The target was a nuclear transport factor 2 family protein from Maribacter, and the sequence used may be just one domain of it. The site took in a helix, the loop that follows it, and parts of several strands and their connecting loops. Every effect on binding described here, like every structure, came from a prediction model and not from a laboratory test.

Target sequence: MRRLFTTILLVSFLCSFSQTQEEAVKNTVDSFFESFHGRDAKGMQKWIHKDAVLRRTAPNENGIQALRVQNFDDLINGVASIPETTLFEEKLLSYTVQVDGPLAHVWTPYEFWMDNKLHHAGANSIQLFLEDGVWKIIYLVDSRTVEGATD

Starting binder, a 90-residue minibinder: MSEVEEGRYKVLRAFSFLPMFAYVEEDDNGIPTGSFKDEDGEKATIRGSYNPDDNVVEMVFSDNVPDSHKDLAVNVIKKLSGLEVKEVEE

The two are predicted to dock like this:
């Protein structure tokens, strides 16, 4: 009885600790995209490390995947400048979260919707670093592998 | 960076963030073209070149670019580049 109770208590503690960090990591990702949807430049910047890297893989004119180098400041300023008459949403479909100390990775398949139509879809690969008690994005690369319904 | 090079760079950067584009390419002169499919599945294109003489972005829209996409592109290019935009042919 005592050994079984102690074992259950220890396992419960480890599960709670891991899920708490996984939840905090997920909350950073969700908070960034909430600010993204709100065109909130300061809100987006809050969750981005100053040295964060932004990349994209997407097809070229011939359908061949190419790597693009982008800049978070330009993404943030571009999003904040989208006219309010344009509807857009990045829907995160699921989350796979891995945490090891101050490092985390999030894999999230996504759909990008514009004006109530599916525009494209793919996945985000997101790396995070725990800095002064806050999980911050240090690397985001997305893929574009599914085109919208007007194929 | 020269004024011409800065103007070109600002146009290229702004093209990279236009949400309608499936892809953005640049030619040998650094002039970007963004591409997407229209509602019929046909290719549509928007090209933007910096004109240093008038200090404007000259934009060429293929015939099948909808007015809403033109307006979005003009607004974002103006805001991100800080330049006026002129629609041109060719």
């Amino acid at each position: 009885m005592r050994r079984l109770f102690t074992t259950i208590l220890l396992v419960s503690f480890l599960c709670s600790f891991s899920q708490t960090q996984e939840e905090a990591v997920k909350n950073t990702v969700d908070s960034f995209f909430e600010s993204f949807h709100g065109r909130d430049a300061k809100g987006m910047q809050k969750w981005i490390h100053k040295d964060a890297v932004l990349r994209r893989t997407a097809p070229n004119e011939n359908g061949i995947q190419a790597l693009r180098v982008q800049n978070f400041d330009d993404l943030i300023n571009g999003v904040a400048s989208i006219p309010e008459t344009t509807l857009f949403e990045e829907k995160l479909l699921s989350y796979t979260v891995q945490v090891d100390g101050p490092l985390a990775h999030v894999w999230t398949p996504y759909e990008f919707w514009m004006d109530n139509k599916l525009h494209h879809a793919g996945a985000n690969s997101i790396q995070l670093f725990l800095e002064d008690g806050v999980w911050k994005i240090i690397y985001l690369v997305d893929s574009r592998t599914v085109e919208g319904a007007t194929d | 960076m020269s004024e011409v090079e800065e103007g070109r760079y600002k146009v290229l950067r702004a093209f990279s963030f236009l949400p309608m584009f499936a892809y953005v390419e640049e030619d040998d002169n650094g002039i970007p073209t963004g591409s997407f499919k229209d509602e019929d599945g046909e290719k549509a294109t928007i090209r933007g070149s910096y004109n240093p003489d008038d200090n404007v972005v000259e934009m060429v829209f293929s015939d099948n670019v909808p007015d809403s996409h033109k307006d979005l592109a003009v607004n974002v290019i103006k805001k991100l580049s800080g330049l006026e935009v002129k629609e041109v042919e060719e």

In the starting model, the binder's first helix lay against target Q70, D74 and L75, and its second helix ran along target N77, G78, S81, I82 and P83. A binder loop at positions 19 to 21 reached target F112, H119 and R144, while the binder's first strand met target N60 and E61. Each mutant carried a single mutation made on the running best, which at the outset was this starting design.

With V to T at position 4, the mutant's predicted engagement with the target remained about steady. This position sat in the binder's first helix, and neither side chain made a lasting contact with the target. Threonine is roughly valine's shape with a hydroxyl in place of a methyl, so little changed at the interface. The mutation was not kept.

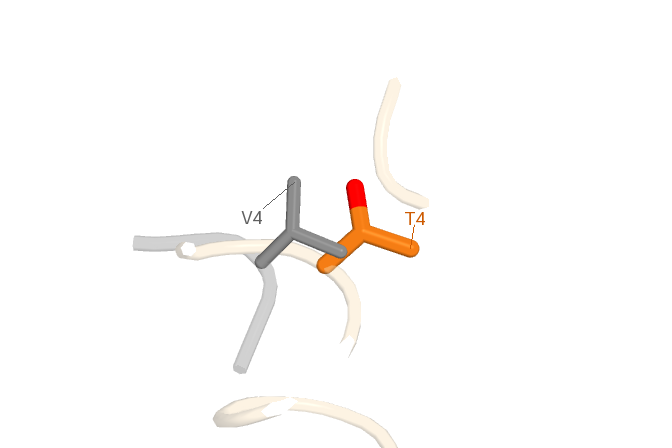
V to T at binder position 4, with no target residue near enough to draw; close-ups show the old side chain in gray, the new one in orange and target residues in blue. In every panel, a dashed line is a polar contact in that particular model; only those that persist from model to model count as bonds in the text.

S to Y at position 81 was a predicted loss for binding. The binder's serine, in the second helix, had no consistent target contact, yet with tyrosine there the model could not place the binder with confidence. Lost contacts don't explain that. A large ring may have crowded the interface or the binder's own packing, and the serine stayed.

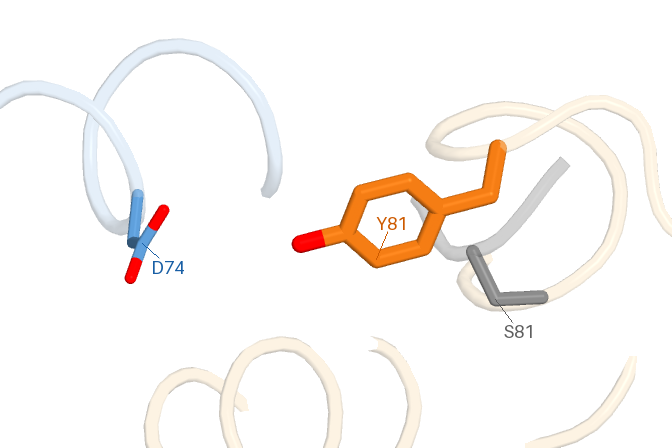
S to Y at binder position 81, shown with target D74.

Judged against the running best, Y to K at position 23 conferred diminished binding in the model. The tyrosine, on the binder's first strand, had rested against target N60 and E61, whereas the lysine mutant had no reliable bound arrangement. A positive charge near E61 looks attractive on paper, but the broad, rigid ring probably gave this patch support that a flexible chain could not. The tyrosine was retained.

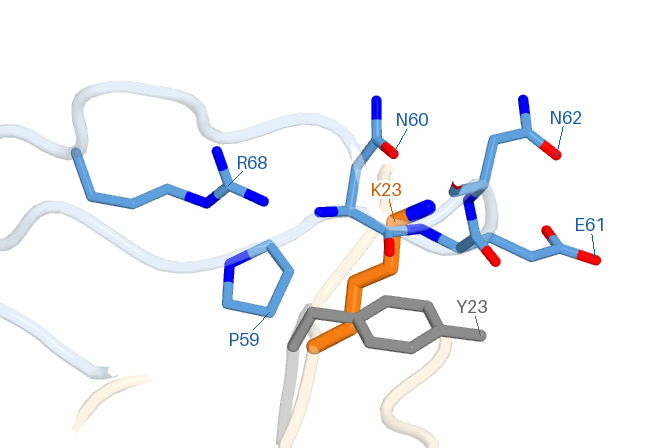
Y to K at binder position 23, overlaid on the running best, with target P59, N60, E61, N62 and R68.

If tested, M to G at position 20 would be expected to come out behind the running best. The methionine sat in the binder loop and hydrogen bonded to target H119 through its backbone. Glycine has the same backbone groups, but no dependable complex emerged with it. It may have left the loop too flexible to present those groups, or removed useful hydrophobic bulk. The mutation was dropped.

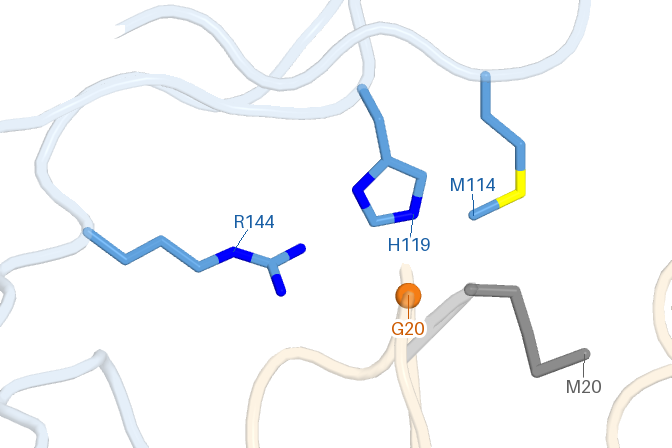
M to G at binder position 20, with target M114, H119 and R144.

After K to H at position 37, modelled engagement with the target stayed much the same. The lysine, on the binder's second strand, had leaned on target D151, and the histidine leaned on neighboring T150 instead. Binder H69 also picked up a contact with target M114. Exchanging one contact for another at the very end of the target chain seemed to matter little, and the running best was unchanged.

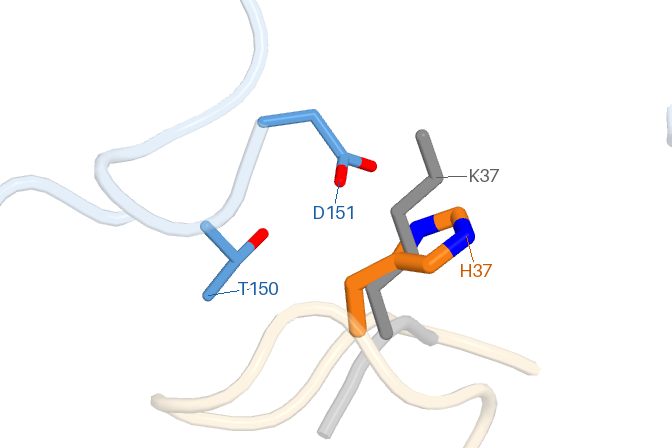
K to H at binder position 37, with target T150 and D151.

F to I at position 17 was a computed gain for binding. In the binder's first helix, the phenylalanine had packed against target D74 and L75. Isoleucine held on to both and added target Q70. The likely reading is that a compact, branched side chain fitted this spot better than a flat ring while still offering L75 a hydrophobic partner. This mutant became the running best.

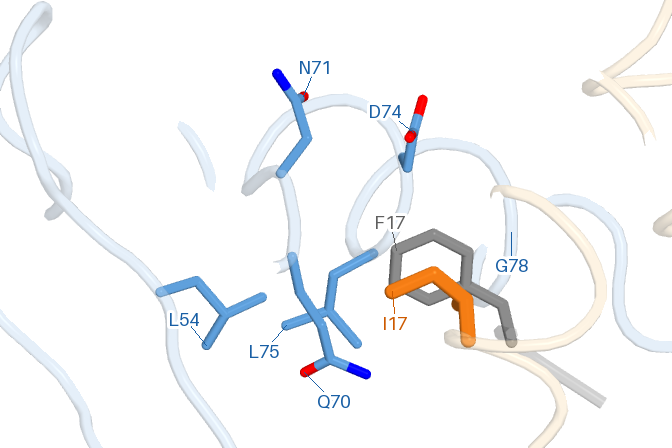
F to I at binder position 17, with target L54, Q70, N71, D74, L75 and G78.

Compared with that new running best, L to Y at position 72 gave weaker predicted binding. The leucine projected from the binder's second helix onto target I82, P83 and M114, an all-hydrophobic patch well suited to it. With tyrosine, the binder's position on the target became uncertain. The longer ring and its polar hydroxyl were probably hard to accommodate there, and the leucine remained.

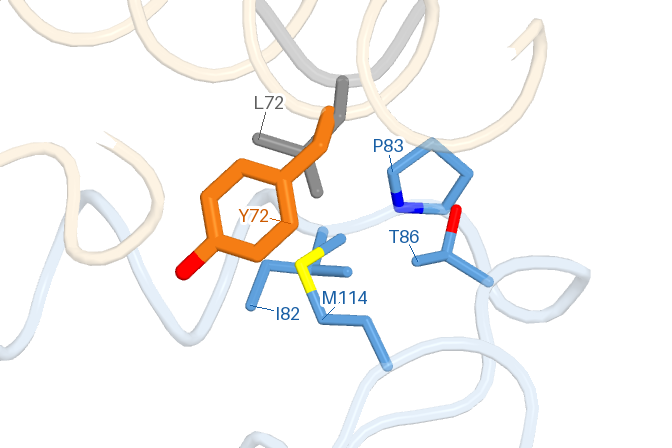
L to Y at binder position 72, with target I82, P83, T86 and M114.

In a test, L to F at position 80 should fall behind the running best, according to the model. Both side chains, in the binder's second helix, lay against target D74, N77 and G78. The changes were around them: binder I17 gained target G78, binder V76 moved from G78 to target I82, and binder K79 formed a hydrogen bond to the backbone of target A80. Those contacts don't readily explain a loss, though the ring may have nudged the helices into a poorer fit. The mutation was discarded.

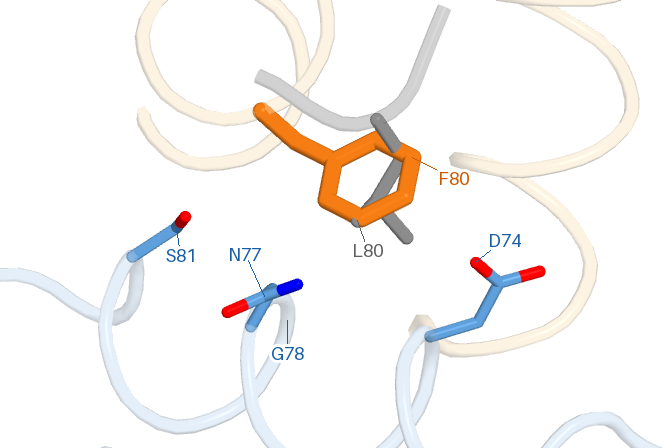
L to F at binder position 80, with target D74, N77, G78 and S81.

With R to E at position 13, predicted engagement with the target faded. The arginine, in the binder's first helix, had formed a salt bridge with target D74, and glutamate put a negative charge beside that same aspartate. Farther off, binder K43 replaced binder E25 against target E61. Turning an attraction into a repulsion was the most plausible cause, and the arginine was kept.

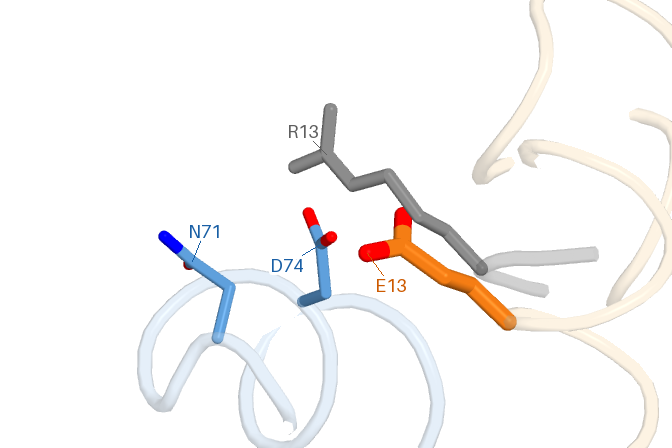
R to E at binder position 13, with target N71 and D74.

K to Q at position 43 was close to binding-neutral in the prediction. The lysine, on the binder's third strand, had made a salt bridge with target E61, while glutamine made no persistent target contact. Salt bridges evidently differ in value. This one may have been exposed enough that water competed well for both charges, although removing a charge is also gentler than reversing one. The running best kept its lysine.

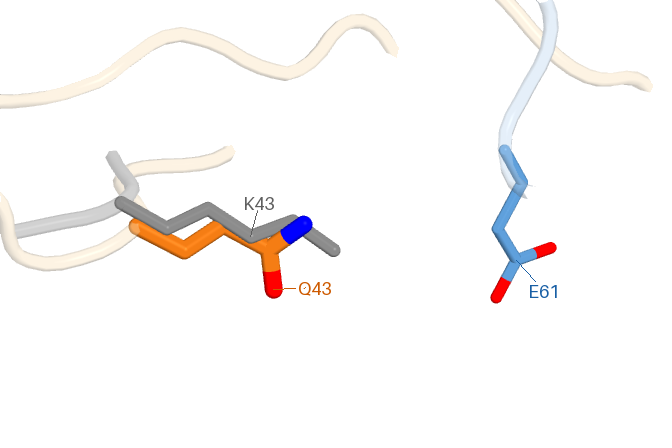
K to Q at binder position 43, with target E61.

Relative to the running best, H to N at position 69 conferred no real change in modelled binding. The histidine, in the binder's second helix, had packed against target M114, and the smaller asparagine only grazed it. That suggested the ring's contact with the methionine was contributing little. The mutation was not carried forward.

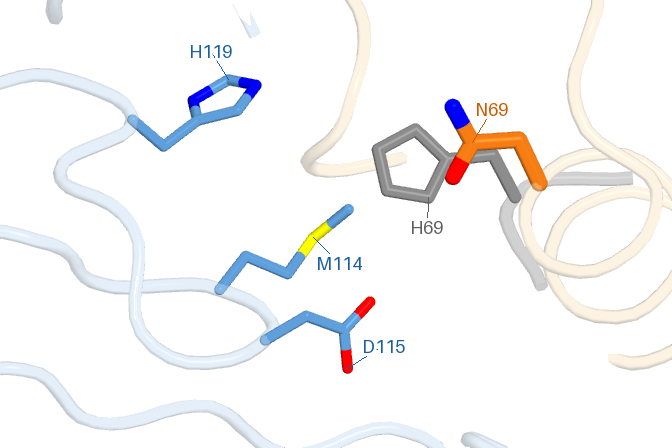
H to N at binder position 69, with target M114, D115 and H119.

Put to a test, N to S at position 75 would be predicted to come out ahead of the running best. Both residues, in the binder's second helix, sat against target P83. With serine, the backbone of binder M20 gained a hydrogen bond to target R144, while binder L72 lost touch with target M114. A shorter side chain may have let the helix settle more comfortably against the rigid proline, slightly resetting the rest of the interface. This mutant took over as the running best, carrying I17 and S75.

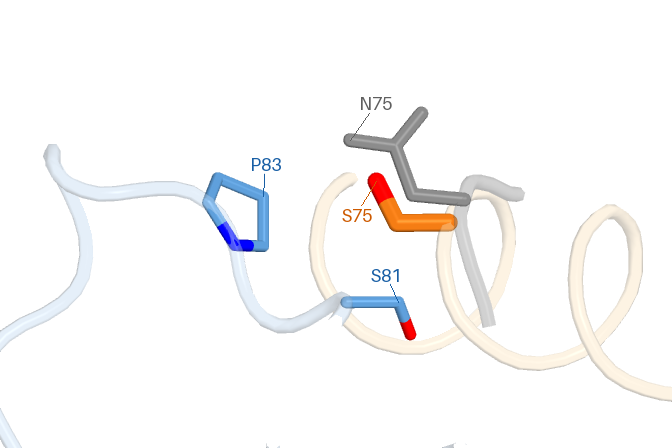
N to S at binder position 75, with target S81 and P83.

For S to W at position 75, computed engagement with the target fell sharply. The binder's serine had been tucked against target P83, and the tryptophan mutant could not be docked convincingly. Serine ahead of asparagine, and tryptophan far behind serine, fitted the idea of a tight space where the helix passed the target loop. The serine stayed.

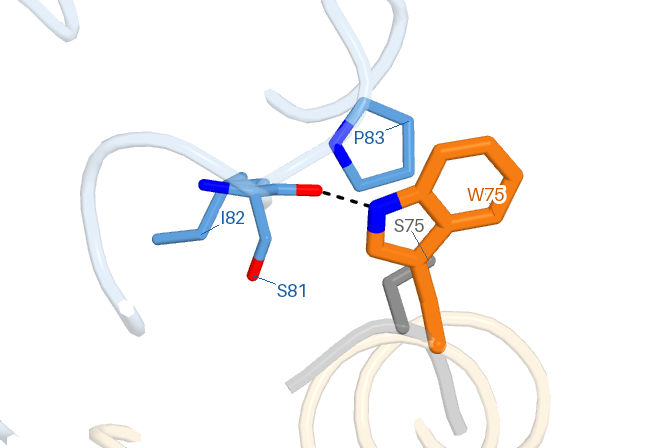
S to W at binder position 75, with target S81, I82 and P83.

K to M at position 79 was predicted to be roughly neutral for binding. Lysine and methionine both reached from the binder's second helix to target N77 and S81, and in the mutant binder L72 also touched target T86. Both are long and unbranched, so the contact probably relied on the chain more than on the charge at its tip. The running best did not change.

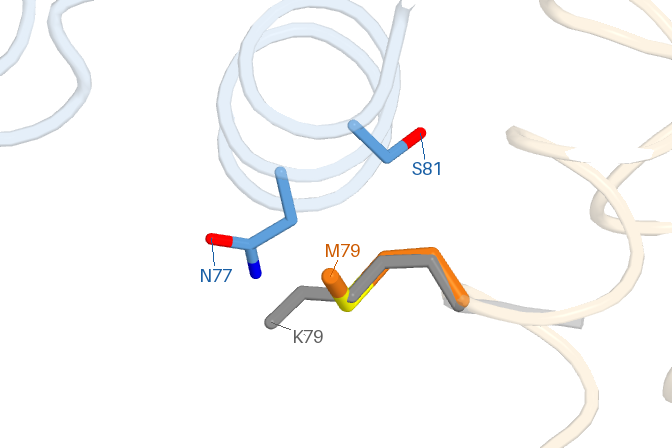
K to M at binder position 79, with target N77 and S81.

Set against the running best, A to R at position 22 reduced predicted binding. The alanine, on the binder's first strand, had only brushed target A58, P59, R68, R144 and E147. Arginine formed salt bridges with target E147 and D151, but it also brought a positive charge close to target R144. Among other shifts, the backbone of binder M20 switched its hydrogen bond from R144 to target H119, and binder I17 traded target Q70 for G78. Repulsion or crowding beside R144 may have outweighed the new charge pairs, and the alanine was retained.

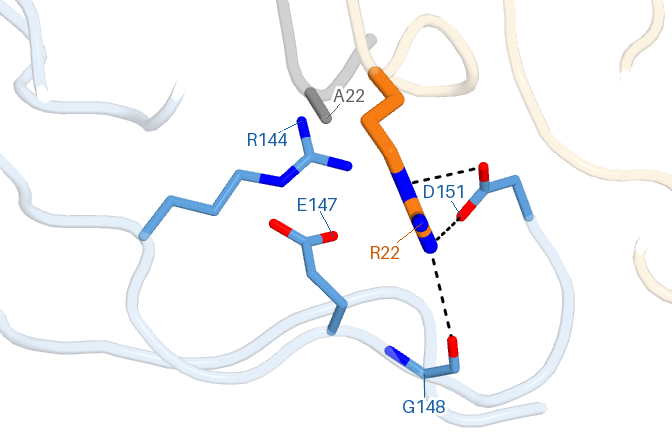
A to R at binder position 22, with target R144, E147, G148 and D151.

Were L to Q at position 80 tested, the model would expect it to finish far behind the running best. The binder's leucine had covered target D74, N77 and G78, and with glutamine no trustworthy binding mode was found. Glycine leaves an open patch on a helix that a nonpolar side chain can cover, whereas an amide would need hydrogen bonding partners there. Since phenylalanine had also done worse, the position appeared to need both leucine's hydrophobicity and its shape. The mutation was dropped.

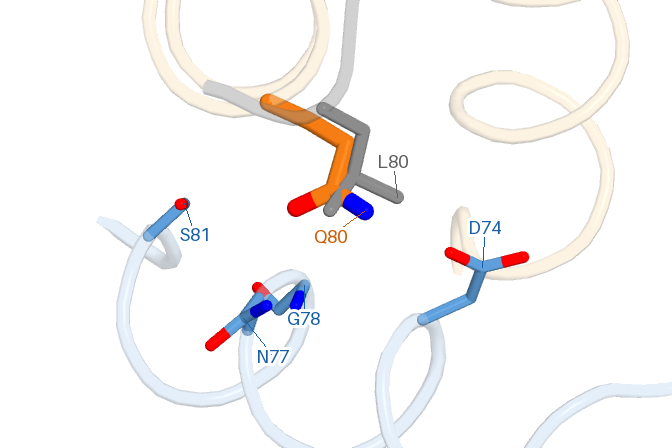
L to Q at binder position 80, with target D74, N77, G78 and S81.

With H to R at position 69, predicted engagement with the target intensified. The binder's histidine had been touching target M114 and, by this stage, hydrogen bonding to target H119. Arginine instead formed a salt bridge with target D115. Binder P19 and M20 now packed against M114, and the M20 backbone bonded to H119 in place of target R144. Binder I17 lost target Q70, and binder E39 lost target K117. Since asparagine had changed little here, the benefit probably came from arginine's reach and charge, perhaps helped by the loop closing onto M114. The mutation was kept.

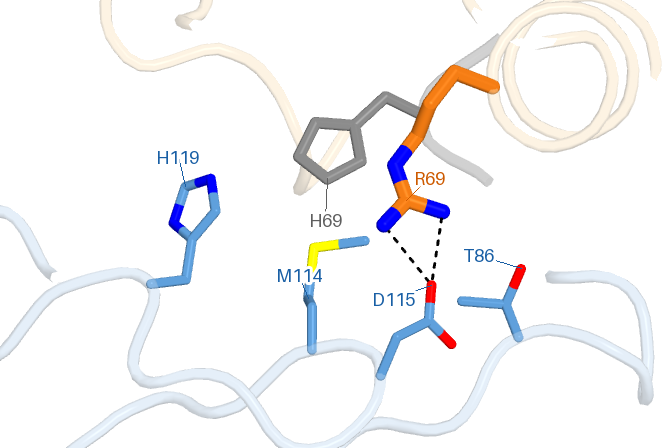
H to R at binder position 69, with target T86, M114, D115 and H119.

That mutant was the best design overall, combining F to I at position 17, N to S at position 75 and H to R at position 69. Its predicted binding was far better than the starting design's, and its interface was modelled with confidence.

Final binder: MSEVEEGRYKVLRAFSILPMFAYVEEDDNGIPTGSFKDEDGEKATIRGSYNPDDNVVEMVFSDNVPDSRKDLAVSVIKKLSGLEVKEVEE

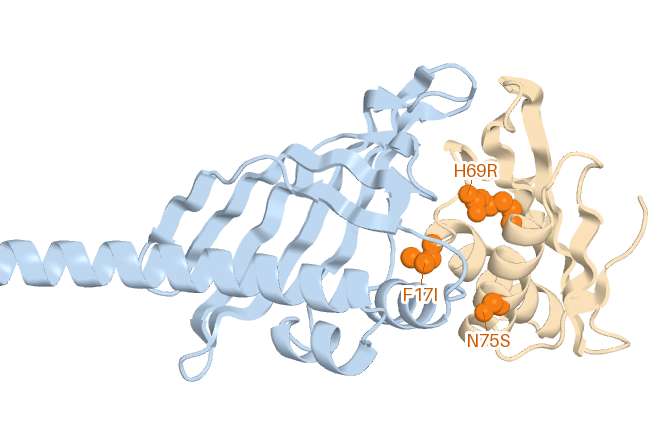
The whole final complex, with the target in pale blue, the binder in pale orange and the side chains that differ from the start as orange spheres.

Taken together, the predictions favored closely fitting aliphatic side chains along the target's helix and the loop after it: binder I17 against target D74 and L75, binder L80 over target G78, and binder L72 on target I82 and P83. They favored a small residue at binder position 75, where the final serine touched target P83 and hydrogen bonded to the backbone of target S81. Arginines were preferred at binder positions 13 and 69, facing target D74 and D115. The binder loop did better with M20 than with glycine, lying on target M114 and offering backbone hydrogen bonds to target H119 and R144, and binder Y23 suited the patch at target P59 to E61.

Binder positions 4, 37, 43 and 79 tolerated the mutations tried. The changes the predictions argued against were large rings at binder positions 72, 75, 80 and 81, a polar residue at 80, lysine in place of the ring at 23, and like charges beside target D74 or R144.